# Side-chain choices for a nanobody against an N-acetyltransferase domain-containing protein

Target sequence: MSWLPDDFVHPVSVPVPGTSLRLRPIREADTALDYPAVMGSRERLWEIFGPAWAWPGETMTYEEDRIDLLRHEKEIAAHQSFNYALLDQEETALFGCVYIDPPERTGSDGEISWWVVDDLAGGEVERALDAFVPQWIAADWPFQRPRYLGRDITWQDWLALPRATP

Starting nanobody: QVQLQESGGGLVQAGGSLRLSCAASGFTFRNYAMGWYRQAPGKEREFVAWILPSGSTDYADSVKGRFTISRDNAKNTVYLQMNSLKPEDTAVYYCARGGLFRGPDDIYWGQGTQVTVSS

In silico complex, binder last:
Amino acid sequence: MSWLPDDFVHPVSVPVPGTSLRLRPIREADTALDYPAVMGSRERLWEIFGPAWAWPGETMTYEEDRIDLLRHEKEIAAHQSFNYALLDQEETALFGCVYIDPPERTGSDGEISWWVVDDLAGGEVERALDAFVPQWIAADWPFQRPRYLGRDITWQDWLALPRATP
Amino acid sequence: QVQLQESGGGLVQAGGSLRLSCAASGFTFRNYAMGWYRQAPGKEREFVAWILPSGSTDYADSVKGRFTISRDNAKNTVYLQMNSLKPEDTAVYYCARGGLFRGPDDIYWGQGTQVTVSS
Repeated sequence: MSWLPDDFVHPVSVPVPGTSLRLRPIREADTALDYPAVMGSRERLWEIFGPAWAWPGETMTYEEDRIDLLRHEKEIAAHQSFNYALLDQEETALFGCVYIDPPERTGSDGEISWWVVDDLAGGEVERALDAFVPQWIAADWPFQRPRYLGRDITWQDWLALPRATP
Repeated sequence: QVQLQESGGGLVQAGGSLRLSCAASGFTFRNYAMGWYRQAPGKEREFVAWILPSGSTDYADSVKGRFTISRDNAKNTVYLQMNSLKPEDTAVYYCARGGLFRGPDDIYWGQGTQVTVSS
């Protein structure tokens, strides 16, 4: 059974209220924006995602990031997972990502996580995104029991949950 | 082809020590984060430790101060020194290689080695 309805159409341009930024599906062509954002924030991102994902690696190259983004682009098109880039209107920089994944653990029907670059961490943009993402998921996504990793459950507690039955 | 082979498991009394080894092949070992996970009976696999190419380490709270992860890039081997072992450390221990991609699907796993800590 697919985790999303067959007729689901994912959003393709999502303004973030209270900011000048918007979310859209990430593409392979975004590597020039993504790589400096990820590697410029690498240590803090590892503290968040390292125990669960072993990412971002210290030696990740531009080409490896490009391959990862190509995978994301294909998975988005196939509705297997989603990566939304947080961008300025002119798309000159990437400021973070929102991930929407099928549940790996029991008790949810969608698992959502997000990050912003180091310069925005703990600031007004992150607070706006923190407030907006649950509203956006409730309005535009079909989940009845979404789980917000690192927000409504710690990553450590999530890792201790039983795996979802395939 | 990535291969991870654990060794060094066994039966040990509480308070004792064991050293696990994981021999790796099929990739450029020095470039990857290497780690250990464990799975106790009736539980899900849980994080134990990572060691990054730089030598930086990260540990689960339950093992901090008792376990030490290390690596030998010349031998393509990662180690887990386990001291002050407790019955709750009883598990199958899996070597792990970090992936390239966001999400858990790119982590490679070894076959596991049993550690049993008797009270």

The site on this N-acetyltransferase domain-containing protein is mostly helices and loops. Target Trp46, Pro51 and Ala54 offer nonpolar surface to the binder's CDR2 and nearby residues. CDR3 reaches a pocket where the target's acidic Asp34, Asp65 and Asp68 meet its aromatic Trp53, Trp55 and Tyr99.

Numbering runs sequentially along each chain and follows no antibody scheme. All structures and outcomes here are computed predictions, not assay results.

## 1. Asp58 to Tyr

If Asp58 to Tyr in CDR2 is tested, it should come out far ahead of the starting design. The aspartate only grazes target Trp46 and Pro51, whereas the tyrosine rests against Trp46. An aromatic ring probably suits that indole better than a short carboxylate does, especially with target Glu47 nearby. This design becomes the incumbent, the best so far and the base for further edits.

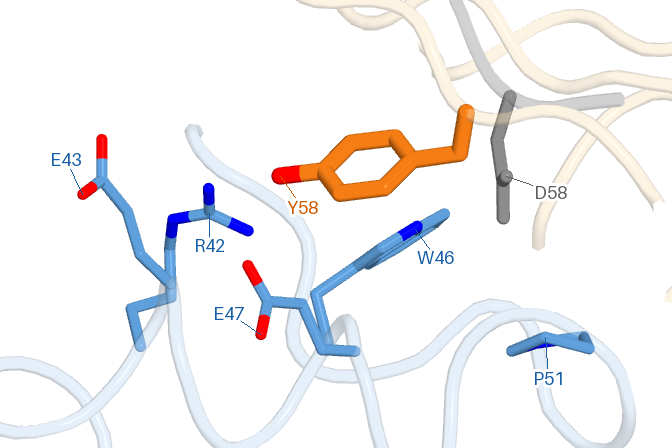
Asp58 to Tyr, with the old side chain gray, the new one orange, and target residues including Trp46, Glu47 and Pro51 blue. In every panel, a dashed line is a polar contact in that particular model; a bond that most other predictions lack is treated as absent in the text.

## 2. Tyr58 to Arg

Tyr58 to Arg, placed in the incumbent, is predicted to shift binding unfavorably. Arginine forms a salt bridge with target Glu47, hydrogen bonds to its backbone and touches target Pro51. Elsewhere, binder Phe101 and Pro104 pick up target Arg71 and Glu104, respectively. The packing on target Trp46 is lost, however, and seems to be worth more than these additions. Tyr58 stays.

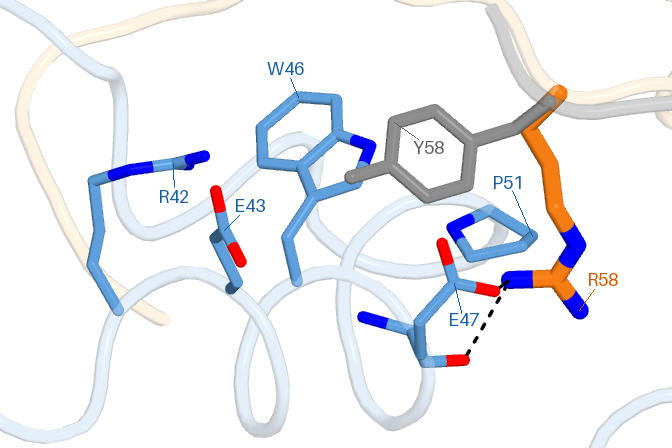
Tyr58 to Arg beside target Trp46, Glu47 and Pro51.

## 3. Leu52 to Val and Pro53 to His

Computationally, the binder carrying Leu52 to Val and Pro53 to His binds far less favorably than the incumbent. The contacts of these CDR2 residues don't explain why. Valine keeps target Trp46 and Glu58, while histidine keeps Glu58, adds a backbone hydrogen bond to it and reaches target Thr59. Losing leucine's bulk or proline's rigidity could matter, but the edits can't be separated.

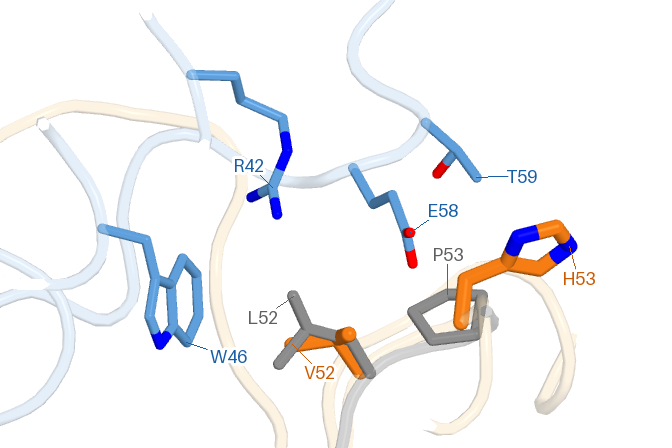
Leu52 to Val and Pro53 to His near target Trp46, Glu58 and Thr59.

## 4. Leu52 to Trp and Gly99 to Asp

With Leu52 to Trp and Gly99 to Asp, predicted binding suffers badly. In the incumbent, Leu52 lies against target Trp46 and Glu58, and Gly99 in CDR3 just brushes target Ala54. The variant has no reliable pose, so its contacts can't be read. Both edits add bulk, and either might crowd the interface.

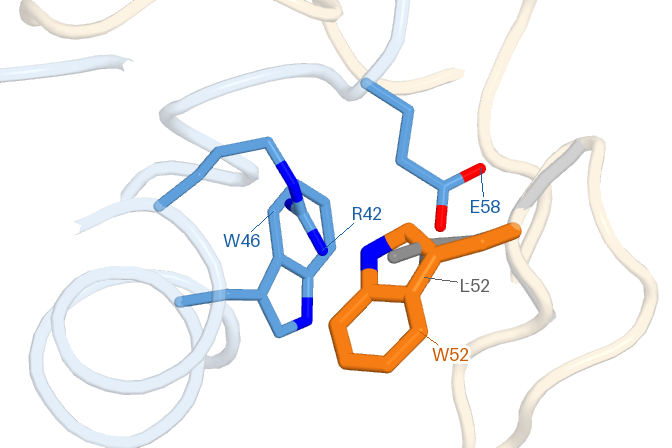
Leu52 to Trp, overlaid on the incumbent's pose, with target Arg42, Trp46 and Glu58.

## 5. Asp106 to Asn

Asp106 to Asn, if tested, is expected to finish about level with the incumbent. Neither side chain holds a steady target contact from this CDR3 position, which may be why removing the charge matters so little. The incumbent is unchanged.

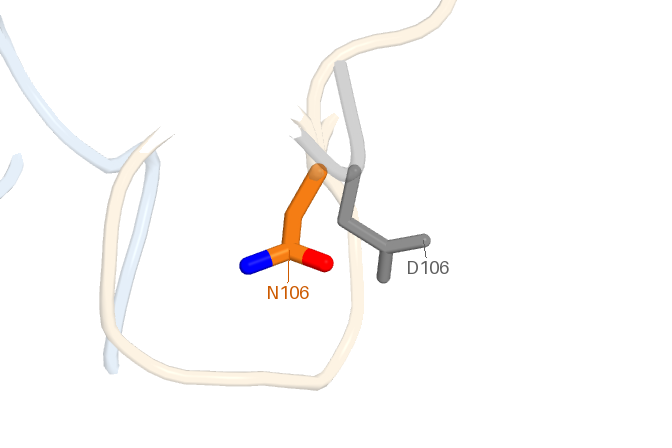
Asp106 to Asn, with no target residue close enough to draw.

## 6. Pro104 to Ser and Asp106 to Asn

Placing Pro104 to Ser and Asp106 to Asn in the incumbent shifts modelled binding favorably. Binder position 104, in CDR3, trades proline's packing on target Trp53 for a hydrogen bond from serine to target Glu104. Binder Asn106 still has no steady partner. Since Asn106 alone changes little, the serine probably contributes, though it may need the asparagine alongside it. Both edits are carried forward.

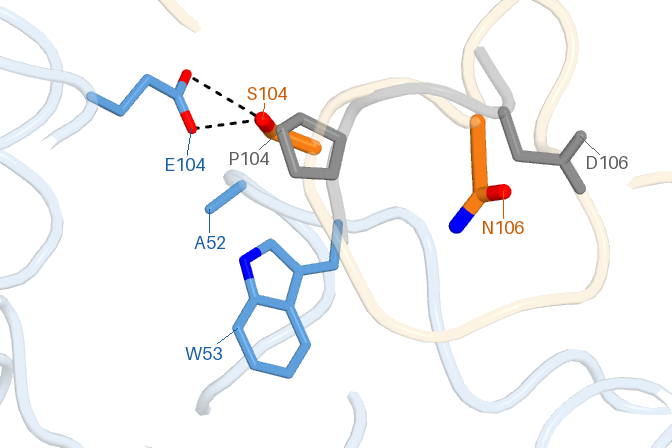
Pro104 to Ser and Asp106 to Asn with target Ala52, Trp53 and Glu104.

## 7. Leu100 to Val and Ser104 to Pro

The binder carrying Leu100 to Val and Ser104 to Pro is computed to bind comparably to the incumbent. Valine meets target Glu64 from CDR3 just as leucine does, and proline returns to target Trp53 at the expense of the hydrogen bond to target Glu104. That tempers the case for serine: its bond may be dispensable, or valine may offset the loss. Neither edit is kept.

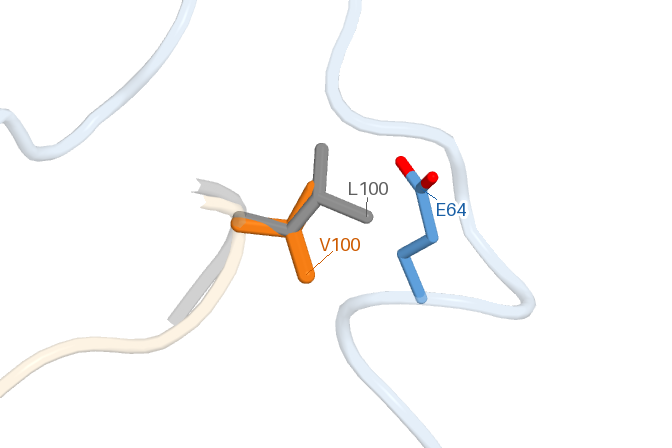
Leu100 to Val next to target Glu64.

## 8. Leu52 to Thr and Phe101 to Lys

As for Leu52 to Thr with Phe101 to Lys, predicted binding suffers heavily. Threonine still touches target Trp46, but hydrogen bonds to target Glu58 where leucine packs against it. In CDR3, Phe101 covers target Ile67 and Asp68, while lysine retains only Asp68, with no salt bridge. Both edits give up hydrophobic surface, a plausible cost that can't be pinned on either alone.

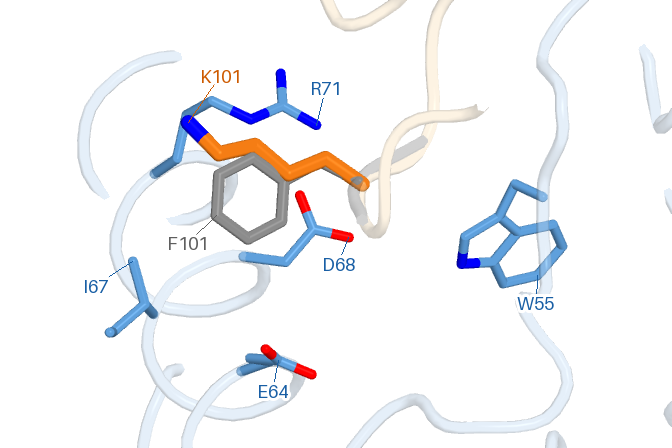
Phe101 to Lys among target Glu64, Ile67, Asp68 and Arg71.

## 9. Gly103 to Leu

If Gly103 to Leu is tested, it should fall far behind the incumbent. This CDR3 glycine makes only glancing contact with target Trp53, and the leucine variant can't be placed with confidence. A residue with little contact can still matter: glycine may permit a tight turn or occupy a spot with no room for a side chain.

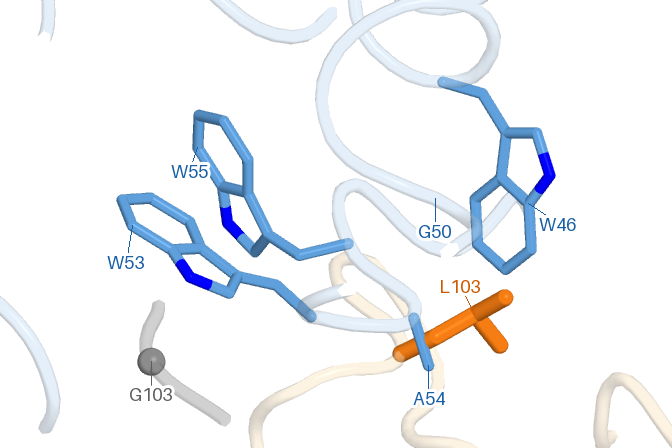
Gly103 to Leu, overlaid on the incumbent's pose, near target Trp53, Ala54 and Trp55.

## 10. Arg102 to Lys

Arg102 to Lys, placed in the incumbent, leaves predicted binding about where it was. Arginine fills the target pocket, forming salt bridges with Asp34, Asp65 and Asp68 and lying against Trp53, Trp55, His72 and Tyr99. It also hydrogen bonds to Tyr99 and has backbone hydrogen bonds with target Asp68 and Arg71.

Lysine keeps the Asp68 salt bridge and the packing on both tryptophans and Tyr99, and hydrogen bonds to His72. A long chain with a positive tip appears to be enough. The incumbent keeps arginine.

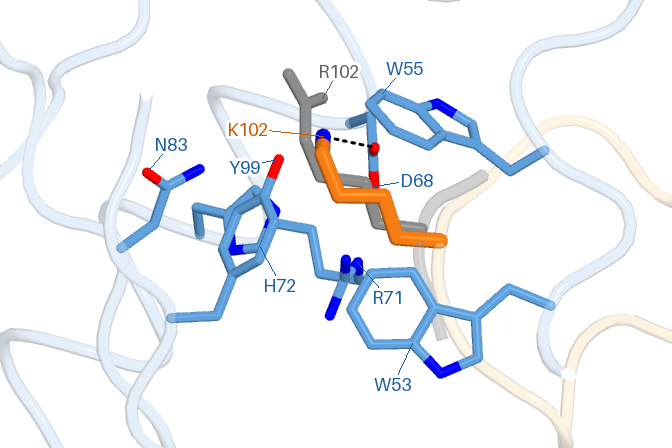
Arg102 to Lys among target Trp53, Trp55, Asp68, His72 and Tyr99.

## 11. Ile107 to Arg

Computationally, the binder with Ile107 to Arg binds much less favorably than the incumbent. Isoleucine, near the end of CDR3, sits on target Ala54, and the arginine variant yields no trustworthy pose. A long, charged side chain is probably a poor match for this small nonpolar contact.

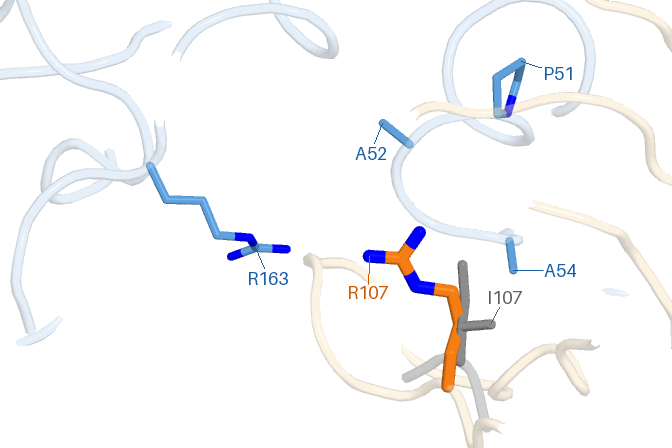
Ile107 to Arg with target Pro51, Ala52, Ala54 and Arg163.

## 12. Arg102 to Phe and Ser104 to Met

With Arg102 to Phe and Ser104 to Met, modelled binding drops sharply. Phenylalanine preserves the pocket's aromatic packing and the backbone hydrogen bonds, but loses the salt bridges and the bond to target Tyr99. Methionine gives up the hydrogen bond to target Glu104 and only skims that residue and target Ala52 and Trp53. Leaving the pocket's acids without a positive partner is a likely cost, although methionine may share the blame.

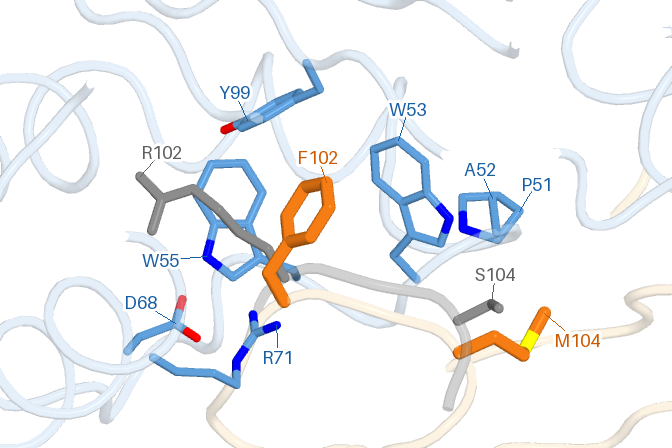
Arg102 to Phe and Ser104 to Met with target Ala52, Trp53, Trp55, Asp68 and Tyr99.

## 13. Tyr58 to Glu

Tyr58 to Glu, if tested, is expected to trail the incumbent by a wide margin. Tyrosine packs against target Trp46 and Glu47 in the incumbent, while glutamate offers only a hydrogen bond to Trp46. Aspartate, arginine and glutamate all rank below tyrosine, which suggests that ring packing is what counts here. The acids may also be repelled by Glu47.

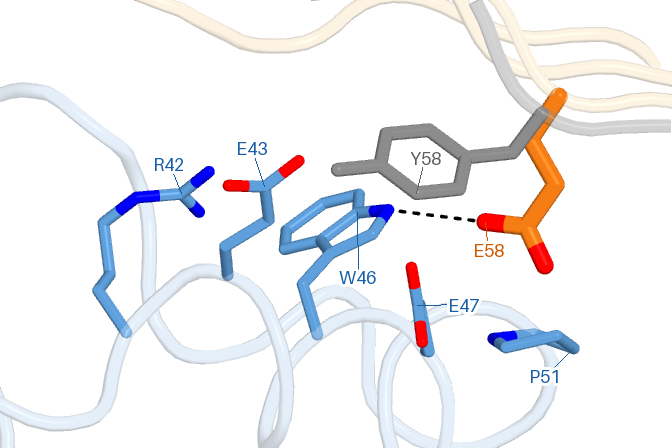
Tyr58 to Glu beside target Glu43, Trp46 and Glu47.

## 14. Gly99 to Met and Arg102 to Met

Putting Gly99 to Met and Arg102 to Met into the incumbent shifts predicted binding very unfavorably. No dependable pose emerges, so only the old contacts offer clues. Binder Met102 can't replace arginine's salt bridges, and Met99 adds bulk where glycine sits close to target Ala54. Either could be responsible.

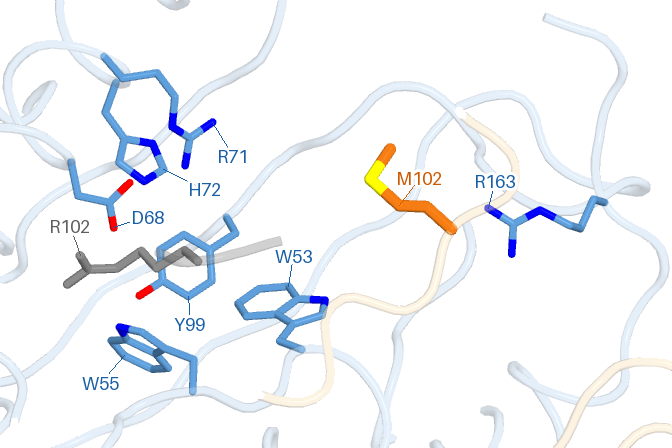
Arg102 to Met, overlaid on the incumbent's pose, with target Trp53, Trp55, Asp68 and Tyr99.

## 15. Asn31 to Gly

The binder carrying Asn31 to Gly is computed to bind about as well as the incumbent. This CDR1 position makes a backbone hydrogen bond to target Thr59 with either residue, so the side chain seems to add little. Asn31 stays.

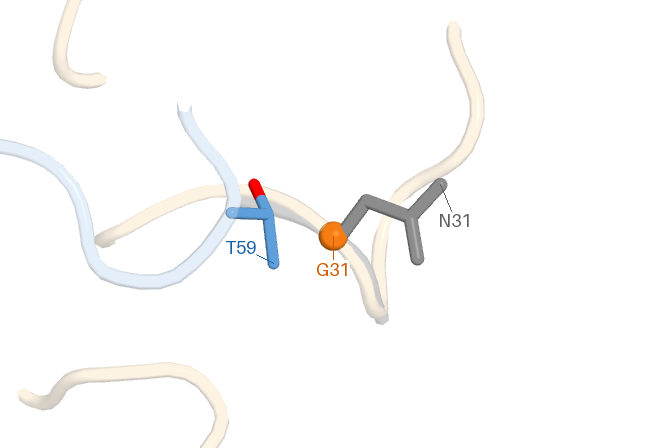
Asn31 to Gly next to target Thr59.

## 16. Leu100 to Phe

With Leu100 to Phe, predicted binding improves. Leucine touches only target Glu64, whereas phenylalanine also reaches target Thr59 and Met60. The larger ring probably covers surface that both leucine and valine leave open. The edit is kept.

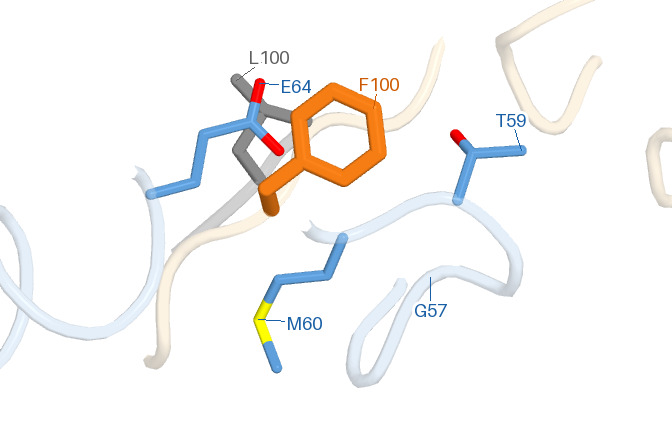
Leu100 to Phe with target Gly57, Thr59, Met60 and Glu64.

## The best design

Design 16 is the best overall, with predicted binding far better than the start's. It carries Asp58 to Tyr, Leu100 to Phe, Pro104 to Ser and Asp106 to Asn. Its interface is modelled with confidence, and binder Asn106 now hydrogen bonds to the backbone of target Trp53 and Ala54.

Final sequence: QVQLQESGGGLVQAGGSLRLSCAASGFTFRNYAMGWYRQAPGKEREFVAWILPSGSTYYADSVKGRFTISRDNAKNTVYLQMNSLKPEDTAVYYCARGGFFRGSDNIYWGQGTQVTVSS

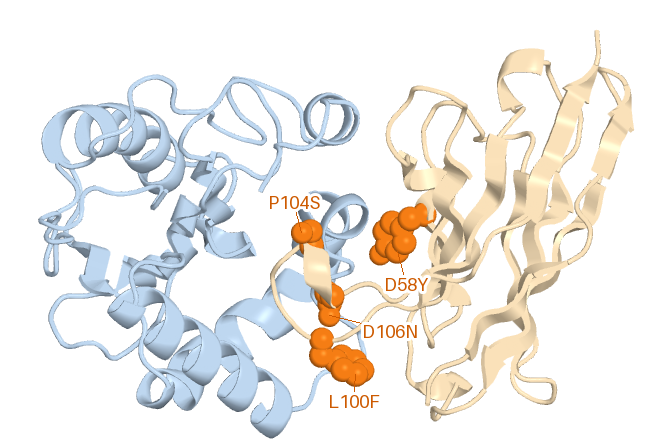
The whole final complex, with the target pale blue, the binder pale orange and the side chains that differ from the start as orange spheres.

## What this target wants

The predictions favor aromatic rings at binder position 58, against target Trp46, and at position 100, against target Thr59, Met60 and Glu64. They also favor a long, positive side chain at 102, either arginine or lysine, in the acidic, aromatic pocket. Binder Ser104 with Asn106 is favored on less clear-cut evidence, and position 31 tolerates glycine.

The binder's Leu52, Pro53, Gly99 and Phe101 look worth keeping, though they are only ever changed in paired edits. Its Tyr37, Phe47 and Trp50 meet the target around Gly50 and Pro51, its Ser54 bonds to target Glu58, and its Glu44 pairs with target Arg163, but no edit probes these contacts.

The predictions argue against charged residues at 58, arginine in place of the nonpolar Ile107, bulk at Gly103 and, more tentatively, an uncharged side chain at 102.